# Side-chain edits at a nanobody interface

A phenylalanine on one helix of our target met all three binding loops of the starting nanobody. That target was a bacterial methylated-DNA-[protein]-cysteine S-methyltransferase DNA binding domain-containing protein. Every structure and binding outcome here was predicted by computation, and none was measured.

The target: MPKIDRKFKDMVYYFVFQIPEGRVMTYGQLATLCGYPRAARAVGQIAHFGPIDLPWHRVVNKKGGLAATFSFGGLEGQRKLLEQEGIDIVDNRINNLEEYLWQPINYR

The starting nanobody: EVQLVESGGGVVQPGRSLRLSCAASGFTFLFSLMHWVRQAPGKGLEWIGNIFLSLGIFYNPSLKSLVTISRDDSTNTLYLQMNSLRAEDTAIYYCARQTYGTTGPDYWGKGTLVTVSS

The predicted pose of the binder on its target:
Amino acid sequence: MPKIDRKFKDMVYYFVFQIPEGRVMTYGQLATLCGYPRAARAVGQIAHFGPIDLPWHRVVNKKGGLAATFSFGGLEGQRKLLEQEGIDIVDNRINNLEEYLWQPINYR
Amino acid sequence: EVQLVESGGGVVQPGRSLRLSCAASGFTFLFSLMHWVRQAPGKGLEWIGNIFLSLGIFYNPSLKSLVTISRDDSTNTLYLQMNSLRAEDTAIYYCARQTYGTTGPDYWGKGTLVTVSS
Repeated sequence: MPKIDRKFKDMVYYFVFQIPEGRVMTYGQLATLCGYPRAARAVGQIAHFGPIDLPWHRVVNKKGGLAATFSFGGLEGQRKLLEQEGIDIVDNRINNLEEYLWQPINYR
Repeated sequence: EVQLVESGGGVVQPGRSLRLSCAASGFTFLFSLMHWVRQAPGKGLEWIGNIFLSLGIFYNPSLKSLVTISRDDSTNTLYLQMNSLRAEDTAIYYCARQTYGTTGPDYWGKGTLVTVSS
């Protein structure tokens, strides 16, 4: 059962820490890399309550959609941060998401 | 000023265990991704693993059963535990820091030599 324990949280933080500027990951991608592929919703909870100094604006849903609950200004806040990094946003969704997805090299 | 100082190297017999330490200063250790990397004589760099916070730990799959990485954030110290050492584990062992949003280490210690010899 994928409870939000300390190990799961630390693994999510591990990957989020590494997302480069101008790139994003999805909640589902993070969940899969952390060993819990069905736990995308739990990753969303981790993101909402996680340390403020991680790049949570670089985490989006499977369709590239931004989060209304993003802690620093909701949809508008997340959009501005991503646009500052050169990511193309249309209707609060990343245009051509596949162009911006980041896959950690060490975990193919 | 960033400093990483590895210690605990030396000559050990095959089959023994050894724990290396890396003392860190001059940066925020808690929110840094810390790596162990080694280089055997005449070989390229071999990544051992890394750690973020206490439990975000990942290993080179070929070494996973032989090593354990840990950290103590109260003393800004990174550890590498190595078990069942073999001659091919002879190498200079480095700790390295990776900062926020980068794709690899940006600061390296000078290393500590481990020689596995009978």

Numbering runs sequentially along each chain, without an antibody scheme. The phenylalanine, target Phe17, shared a helical surface with Asp10, Met11, Tyr13 and Tyr14, beside a loop spanning Pro51 to Arg58. Each design was made from the best one so far, the incumbent, and compared with it.

1. Introducing Tyr100Leu + Gly101Leu + Thr102Arg into the binder lowered its predicted affinity. In CDR3, Tyr100 had rested against target Phe17 and Pro55, Gly101 had shared a backbone hydrogen bond with Phe17, and Thr102 had grazed Gln18. The variant could not be placed reliably, so its contacts were unknown.

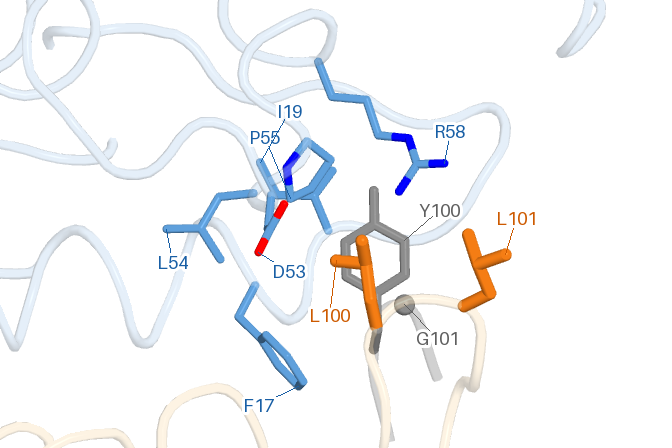
Tyr100Leu + Gly101Leu near target Phe17 and Pro55, with old side chains gray, new ones orange and target residues blue. The close-ups each come from a single predicted structure, whose polar contacts are dashed; a bond that most other predictions lack is treated as absent in the text.

2. Phe31Trp + Asn50Leu + Leu53Arg versus the incumbent: far weaker in prediction. Binder Phe31 had touched target Pro51, Asn50 had hydrogen-bonded to Tyr14, and Leu53 had lain against Asp10 and Tyr13. No dependable pose emerged. Leucine cannot make asparagine's side-chain hydrogen bonds, but any of these edits could have mattered.

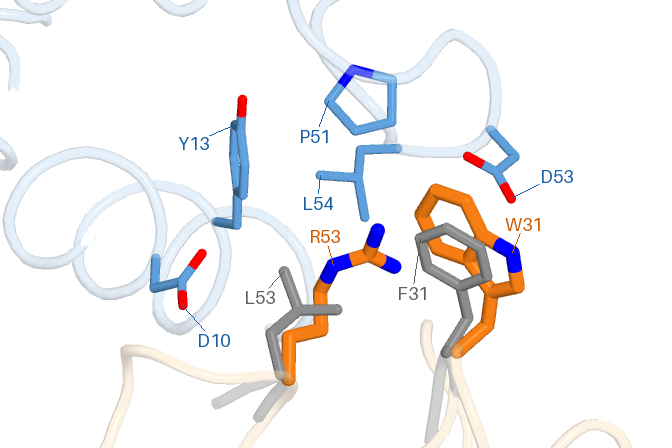
Phe31Trp + Leu53Arg, overlaid on the earlier pose, near target Asp10, Tyr13 and Pro51.

3. Carrying Ser54Arg + Gly56Ala + Phe58Trp, the binder formed a weaker predicted interaction than the incumbent. In CDR2, Ser54's backbone had bonded to target Asp10, and Phe58 had met Met11, Tyr14, Phe15 and Tyr107. All three replacements were larger, suggesting crowding, though their placement was uncertain.

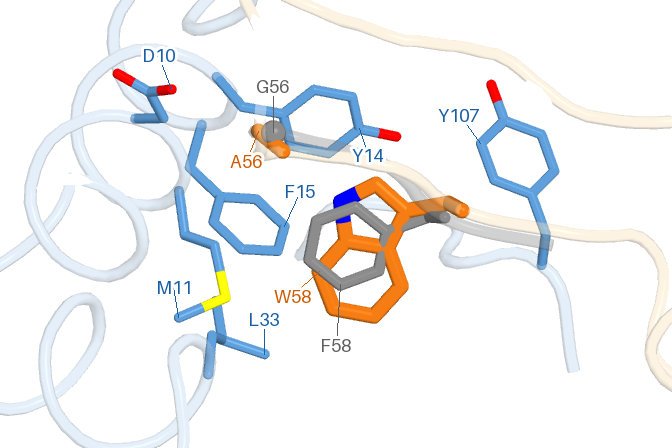
Phe58Trp + Gly56Ala near target Met11, Tyr14, Phe15 and Tyr107.

4. The modelled complex bearing Leu33Ile was about as tight as the incumbent's. Both isomers, in CDR1, contacted target Tyr14, Phe17 and Gln18. Binder Gln98 gained a hydrogen bond to target Gln18, and Thr103 reached target Trp102, without evident benefit. The edit was not kept.

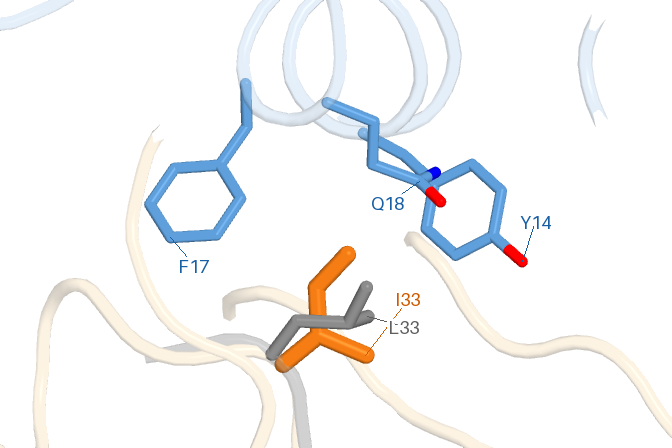
Leu33Ile beside target Tyr14, Phe17 and Gln18.

5. Introducing Phe52Arg + Gln98Met + Tyr100Ile was predicted to lower binding sharply. Binder Phe52 had nestled among target Tyr13, Tyr14, Phe17 and Leu54, whereas Gln98 had only brushed the site. A charge in that hydrophobic patch may have been costly, as may losing Tyr100's ring; the new contacts were unresolved.

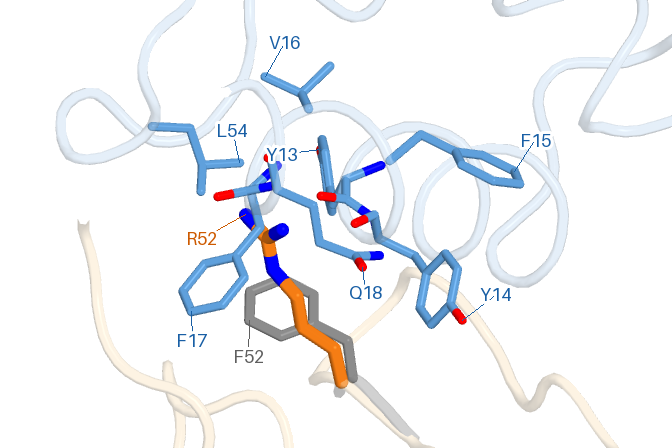
Phe52Arg, overlaid on the earlier pose, among target Tyr13, Tyr14 and Phe17.

6. Introducing Phe58Val + Tyr100Met + Gly101Tyr greatly lowered the binder's predicted affinity. It removed rings that had faced target Tyr14 and Phe17, and added bulk where glycine had bonded to Phe17's backbone. With no trustworthy pose, lost packing and crowding both remained possible.

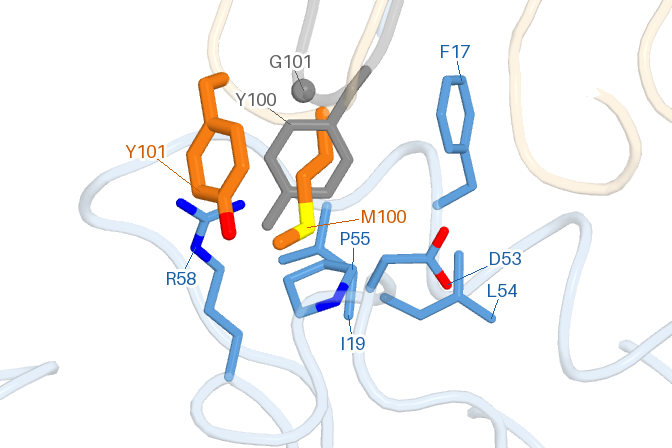
Tyr100Met + Gly101Tyr near target Phe17 and Pro55.

7. Tyr100Trp versus the incumbent: weaker, as computed. The binder's tyrosine had fitted against target Phe17 and Pro55, while the tryptophan variant had no clear placement. Perhaps the larger ring was hard to accommodate as this binder sat.

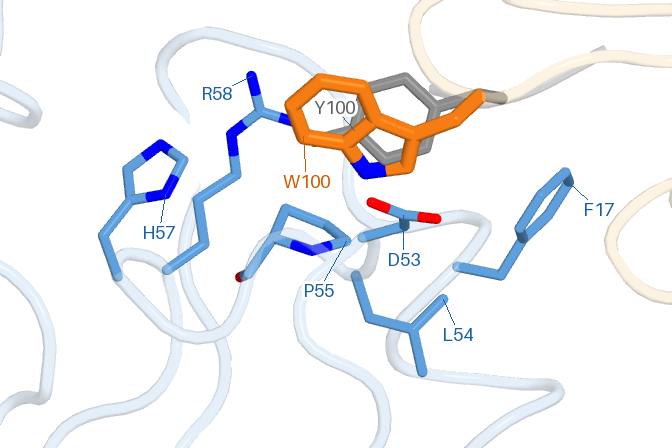
Tyr100Trp near target Phe17, Pro55 and Arg58.

8. Carrying Gly101Val, the binder made a far weaker predicted interaction than the incumbent. Glycine had brought the CDR3 backbone within hydrogen-bonding reach of target Phe17. Branched valine may have obstructed that approach or restricted the loop, though no reliable structure confirmed either.

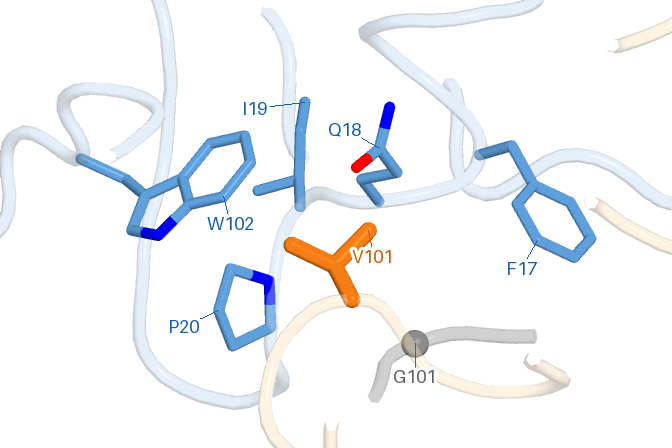
Gly101Val, overlaid on the earlier pose, near target Phe17 and Gln18.

9. The modelled complex bearing Leu33Val + Phe52Val + Gln98Thr was much looser than the incumbent's. All three binder positions had bordered target Phe17, and all became smaller. The pose was uncertain, but the shorter side chains plausibly left that aromatic surface poorly covered.

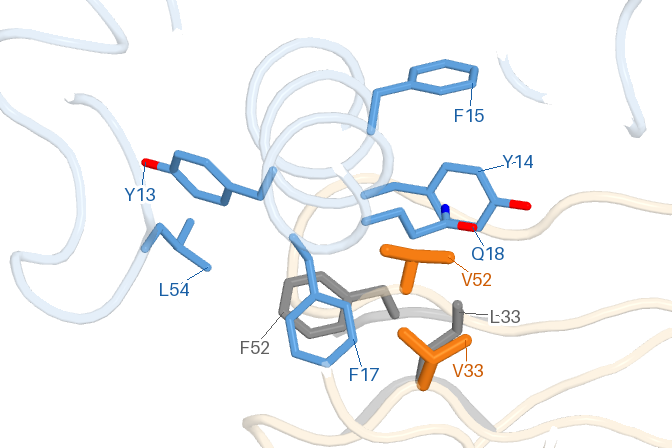
Phe52Val + Leu33Val, overlaid on the earlier pose, near target Tyr13, Tyr14 and Phe17.

10. Introducing Leu33Asn + Leu55Val + Phe58Asn was predicted to raise binding, and this design became the incumbent. Binder Asn33 retained only target Phe17. Val55 lay against Asp10 and Met11, giving up leucine's contacts with Arg6 and Lys7 and its backbone bond to Asp10. Asn58 exchanged broad packing for a hydrogen bond to Tyr14.

The pose shifted too. Binder Thr28 reached target Asp53, Phe31 met Tyr13, and Ser54 gained a hydrogen bond to Asp10, while Asn50 left Tyr14. The gain may have come from this reseating, and no single edit could be credited.

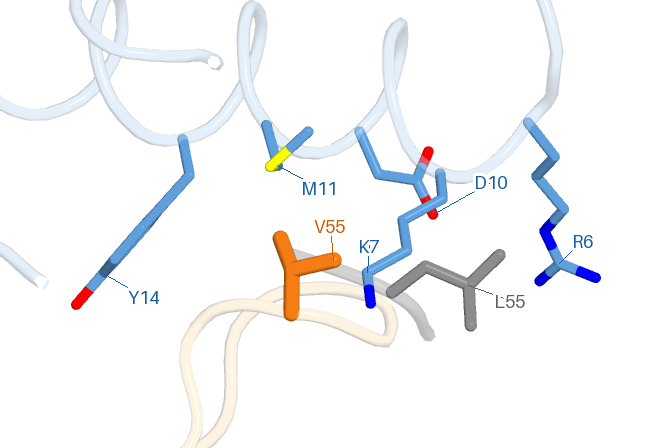
Leu55Val near target Arg6, Lys7, Asp10 and Met11.

11. Introducing Leu30Arg + Asn33Leu + Tyr100Trp greatly raised predicted affinity, and all three edits were carried forward. Binder Leu30 had lacked a steady partner; Arg30 formed a salt bridge with target Asp10, despite the like charge of Arg6 nearby. Leu33 kept the Phe17 contact with a nonpolar side chain, while binder Gln98 lost its own.

In the shifted pose, Tyr100 had already reached target Phe17, Asp53, Leu54, Pro55 and Arg58. Tryptophan added His57 and engaged Asp53 through a hydrogen bond to its backbone. The same edit had hurt in design 7, so either the new setting suited it or its companions outweighed it.

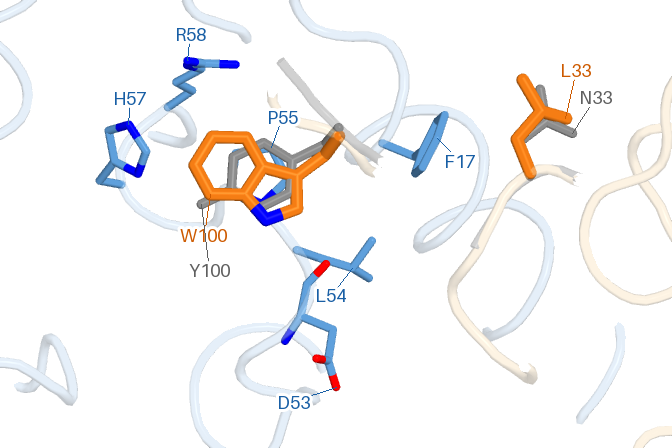
Tyr100Trp + Asn33Leu near target Phe17, Asp53, Pro55 and His57.

12. Leu33Phe + Leu53Asn + Gly56Tyr versus the incumbent: far weaker in prediction. The binder's leucines had covered target Phe17, Asp10 and Tyr13, and Gly56 had skimmed Tyr14. Two new rings may have crowded the helix while asparagine reduced nonpolar contact, but no firm pose emerged.

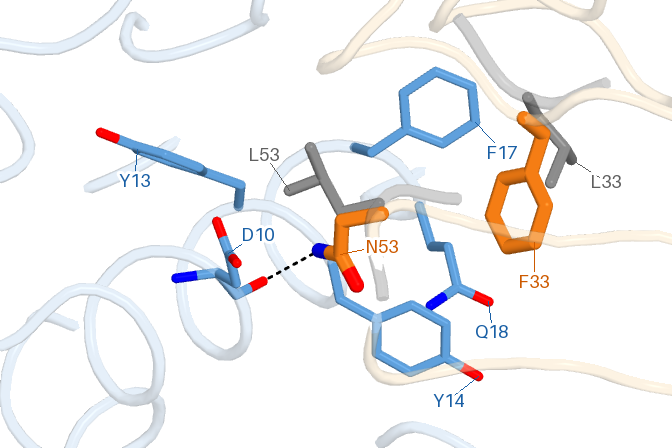
Leu33Phe + Leu53Asn near target Asp10, Tyr13 and Phe17.

13. Carrying Thr28Tyr + Leu33Met + Leu53Val, the binder formed a much weaker computed interaction than the incumbent. Tyr28 still touched target Asp53 and Met33 still touched Phe17, but Val53 held only Asp10, losing Tyr13. That loss may have contributed, though it hardly explained so large a drop.

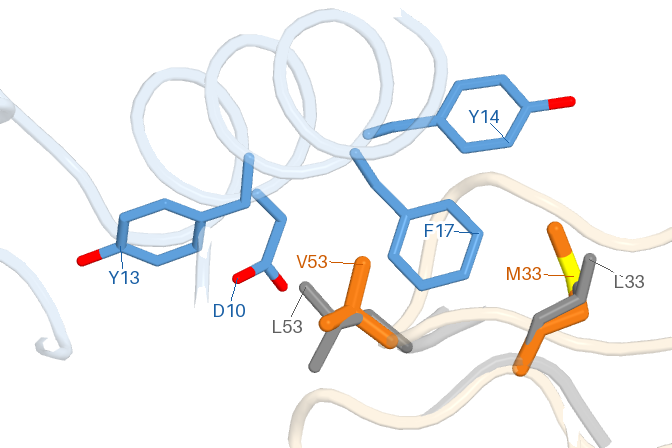
Leu53Val + Leu33Met near target Asp10, Tyr13 and Phe17.

14. The modelled complex bearing Phe52Asn was far looser than the incumbent's. The binder's ring had joined target Tyr13, Tyr14 and Phe17, and the variant could not be positioned with confidence. Together with the arginine and valine designs, this single edit suggested a need for a large hydrophobic ring here.

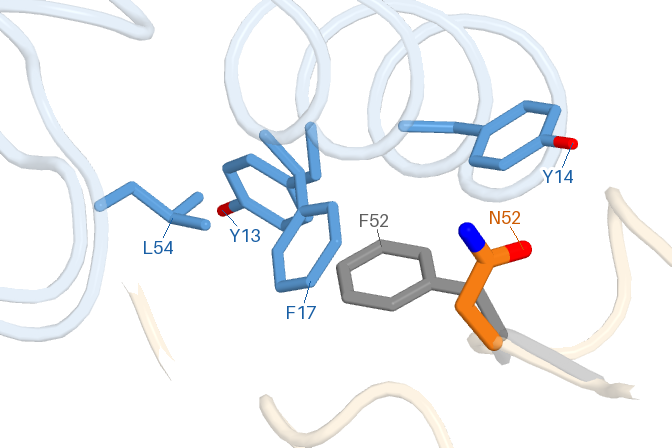
Phe52Asn, overlaid on the earlier pose, among target Tyr13, Tyr14 and Phe17.

15. Introducing Asn58Tyr was predicted to lower binding. The binder's new ring leaned on target Tyr14, but asparagine's hydrogen bond to it disappeared. In this pose, a compact polar partner apparently served better than aromatic contact.

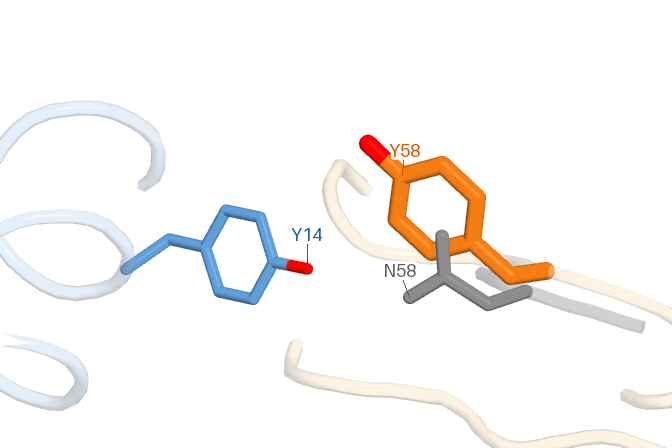
Asn58Tyr beside target Tyr14.

16. Introducing Gly56Ile lowered the binder's predicted affinity steeply. Glycine had made only glancing contact with target Tyr14, and isoleucine's contacts could not be established. CDR2 probably needed glycine's small size or backbone freedom, consistent with the earlier alanine and tyrosine designs.

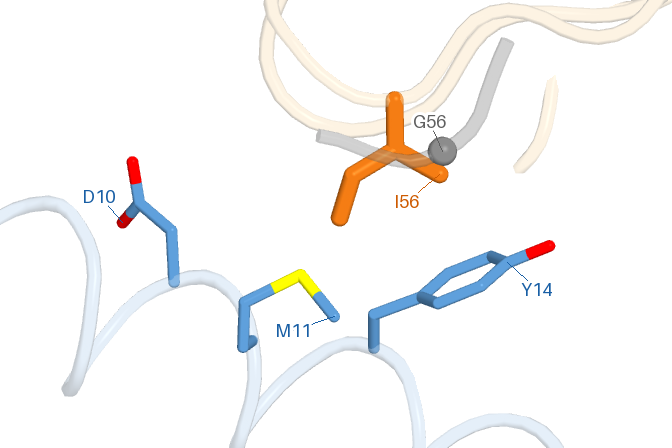
Gly56Ile near target Asp10, Met11 and Tyr14.

17. Leu33Ile versus the incumbent: far weaker, as modelled. Binder Leu33 had pressed against target Phe17, and the variant had no credible pose. This swap had been neutral in design 4, so the rearranged interface may have left less room for branching near the backbone.

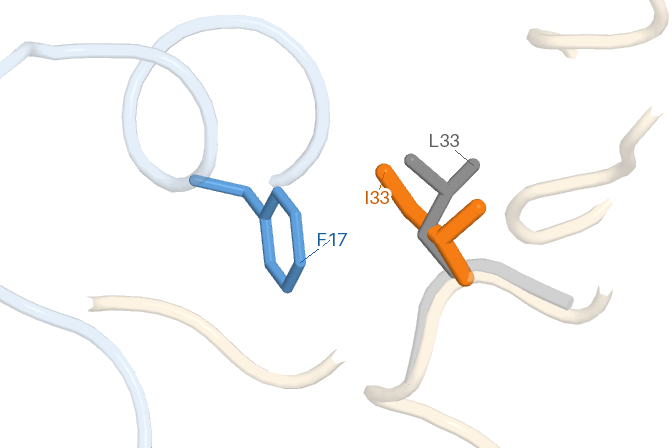
Leu33Ile beside target Phe17.

18. Carrying Trp100Glu, the binder made a far weaker predicted interaction than the incumbent. Tryptophan had bridged target Phe17 and the loop from Asp53 to Arg58. Glutamate's placement was uncertain, but any attraction to Arg58 seemingly could not replace that broad ring surface.

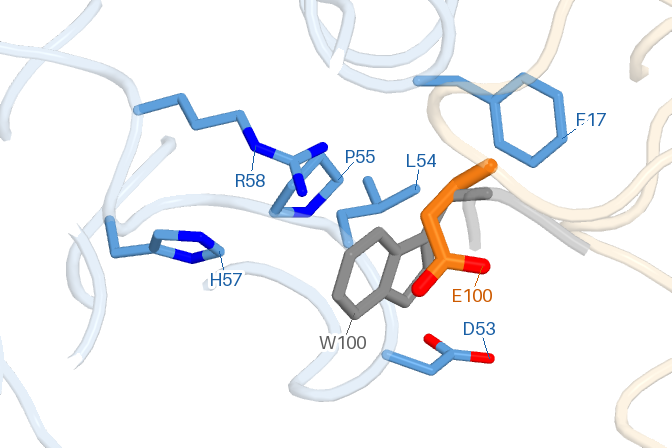
Trp100Glu near target Phe17, Asp53, Pro55 and Arg58.

19. The modelled complex bearing Gly101Arg was tighter than the incumbent's, and the edit was kept. Neither residue contacted the target steadily, so contacts did not explain the gain. Binder Gly101 had already lost its backbone bond to target Phe17, perhaps freeing a position where valine had once been costly.

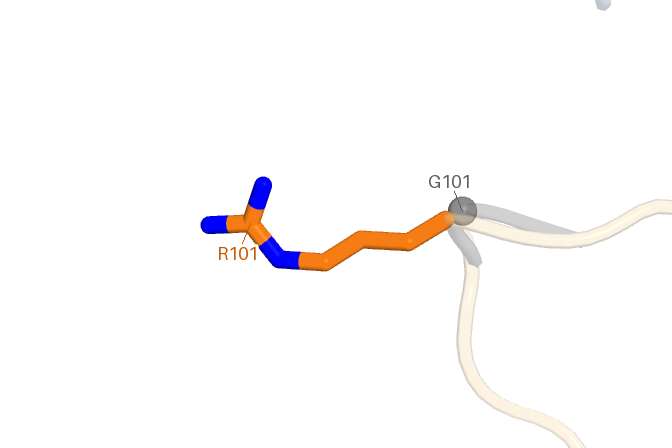
Gly101Arg, with no target residue close enough to be drawn.

That last design was the best overall, with far stronger predicted binding than the start and a confidently modelled interface. Its net edits were Leu30Arg + Leu55Val + Phe58Asn + Tyr100Trp + Gly101Arg.

Its sequence: EVQLVESGGGVVQPGRSLRLSCAASGFTFRFSLMHWVRQAPGKGLEWIGNIFLSVGINYNPSLKSLVTISRDDSTNTLYLQMNSLRAEDTAIYYCARQTWRTTGPDYWGKGTLVTVSS

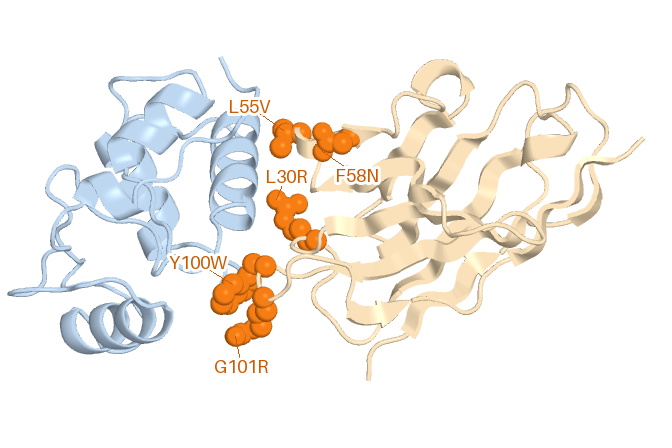
The whole final complex, with the target pale blue, the binder pale orange and side chains that differ from the start as orange spheres.

So what did this target want? The predictions favored hydrophobic cover for its aromatic helix face: binder Phe52 against target Tyr13, Tyr14 and Phe17, flanked by Leu33 on Phe17 and Leu53 on Tyr13. In the final pose they also favored a broad ring at binder position 100, where tryptophan spanned Phe17 and the neighboring loop and bonded to Asp53's backbone.

Around that core, the favored design placed a small hydrogen-bonding residue, Asn58, at target Tyr14, and a positive charge, Arg30, at target Asp10. Binder Thr28, Phe31 and Val55 completed the rim, although neither they nor Arg30 were tested alone. Arg101 helped without a steady contact.

The predictions argued against shrinking the binder's rings at 52 and 100, adding bulk at Gly56 and, once the pose had shifted, using tyrosine at 58 or isoleucine at 33. Preferences at 33, and perhaps at 100 and 101, depended on the surrounding design, so an edit judged in one pose deserved another look in the next.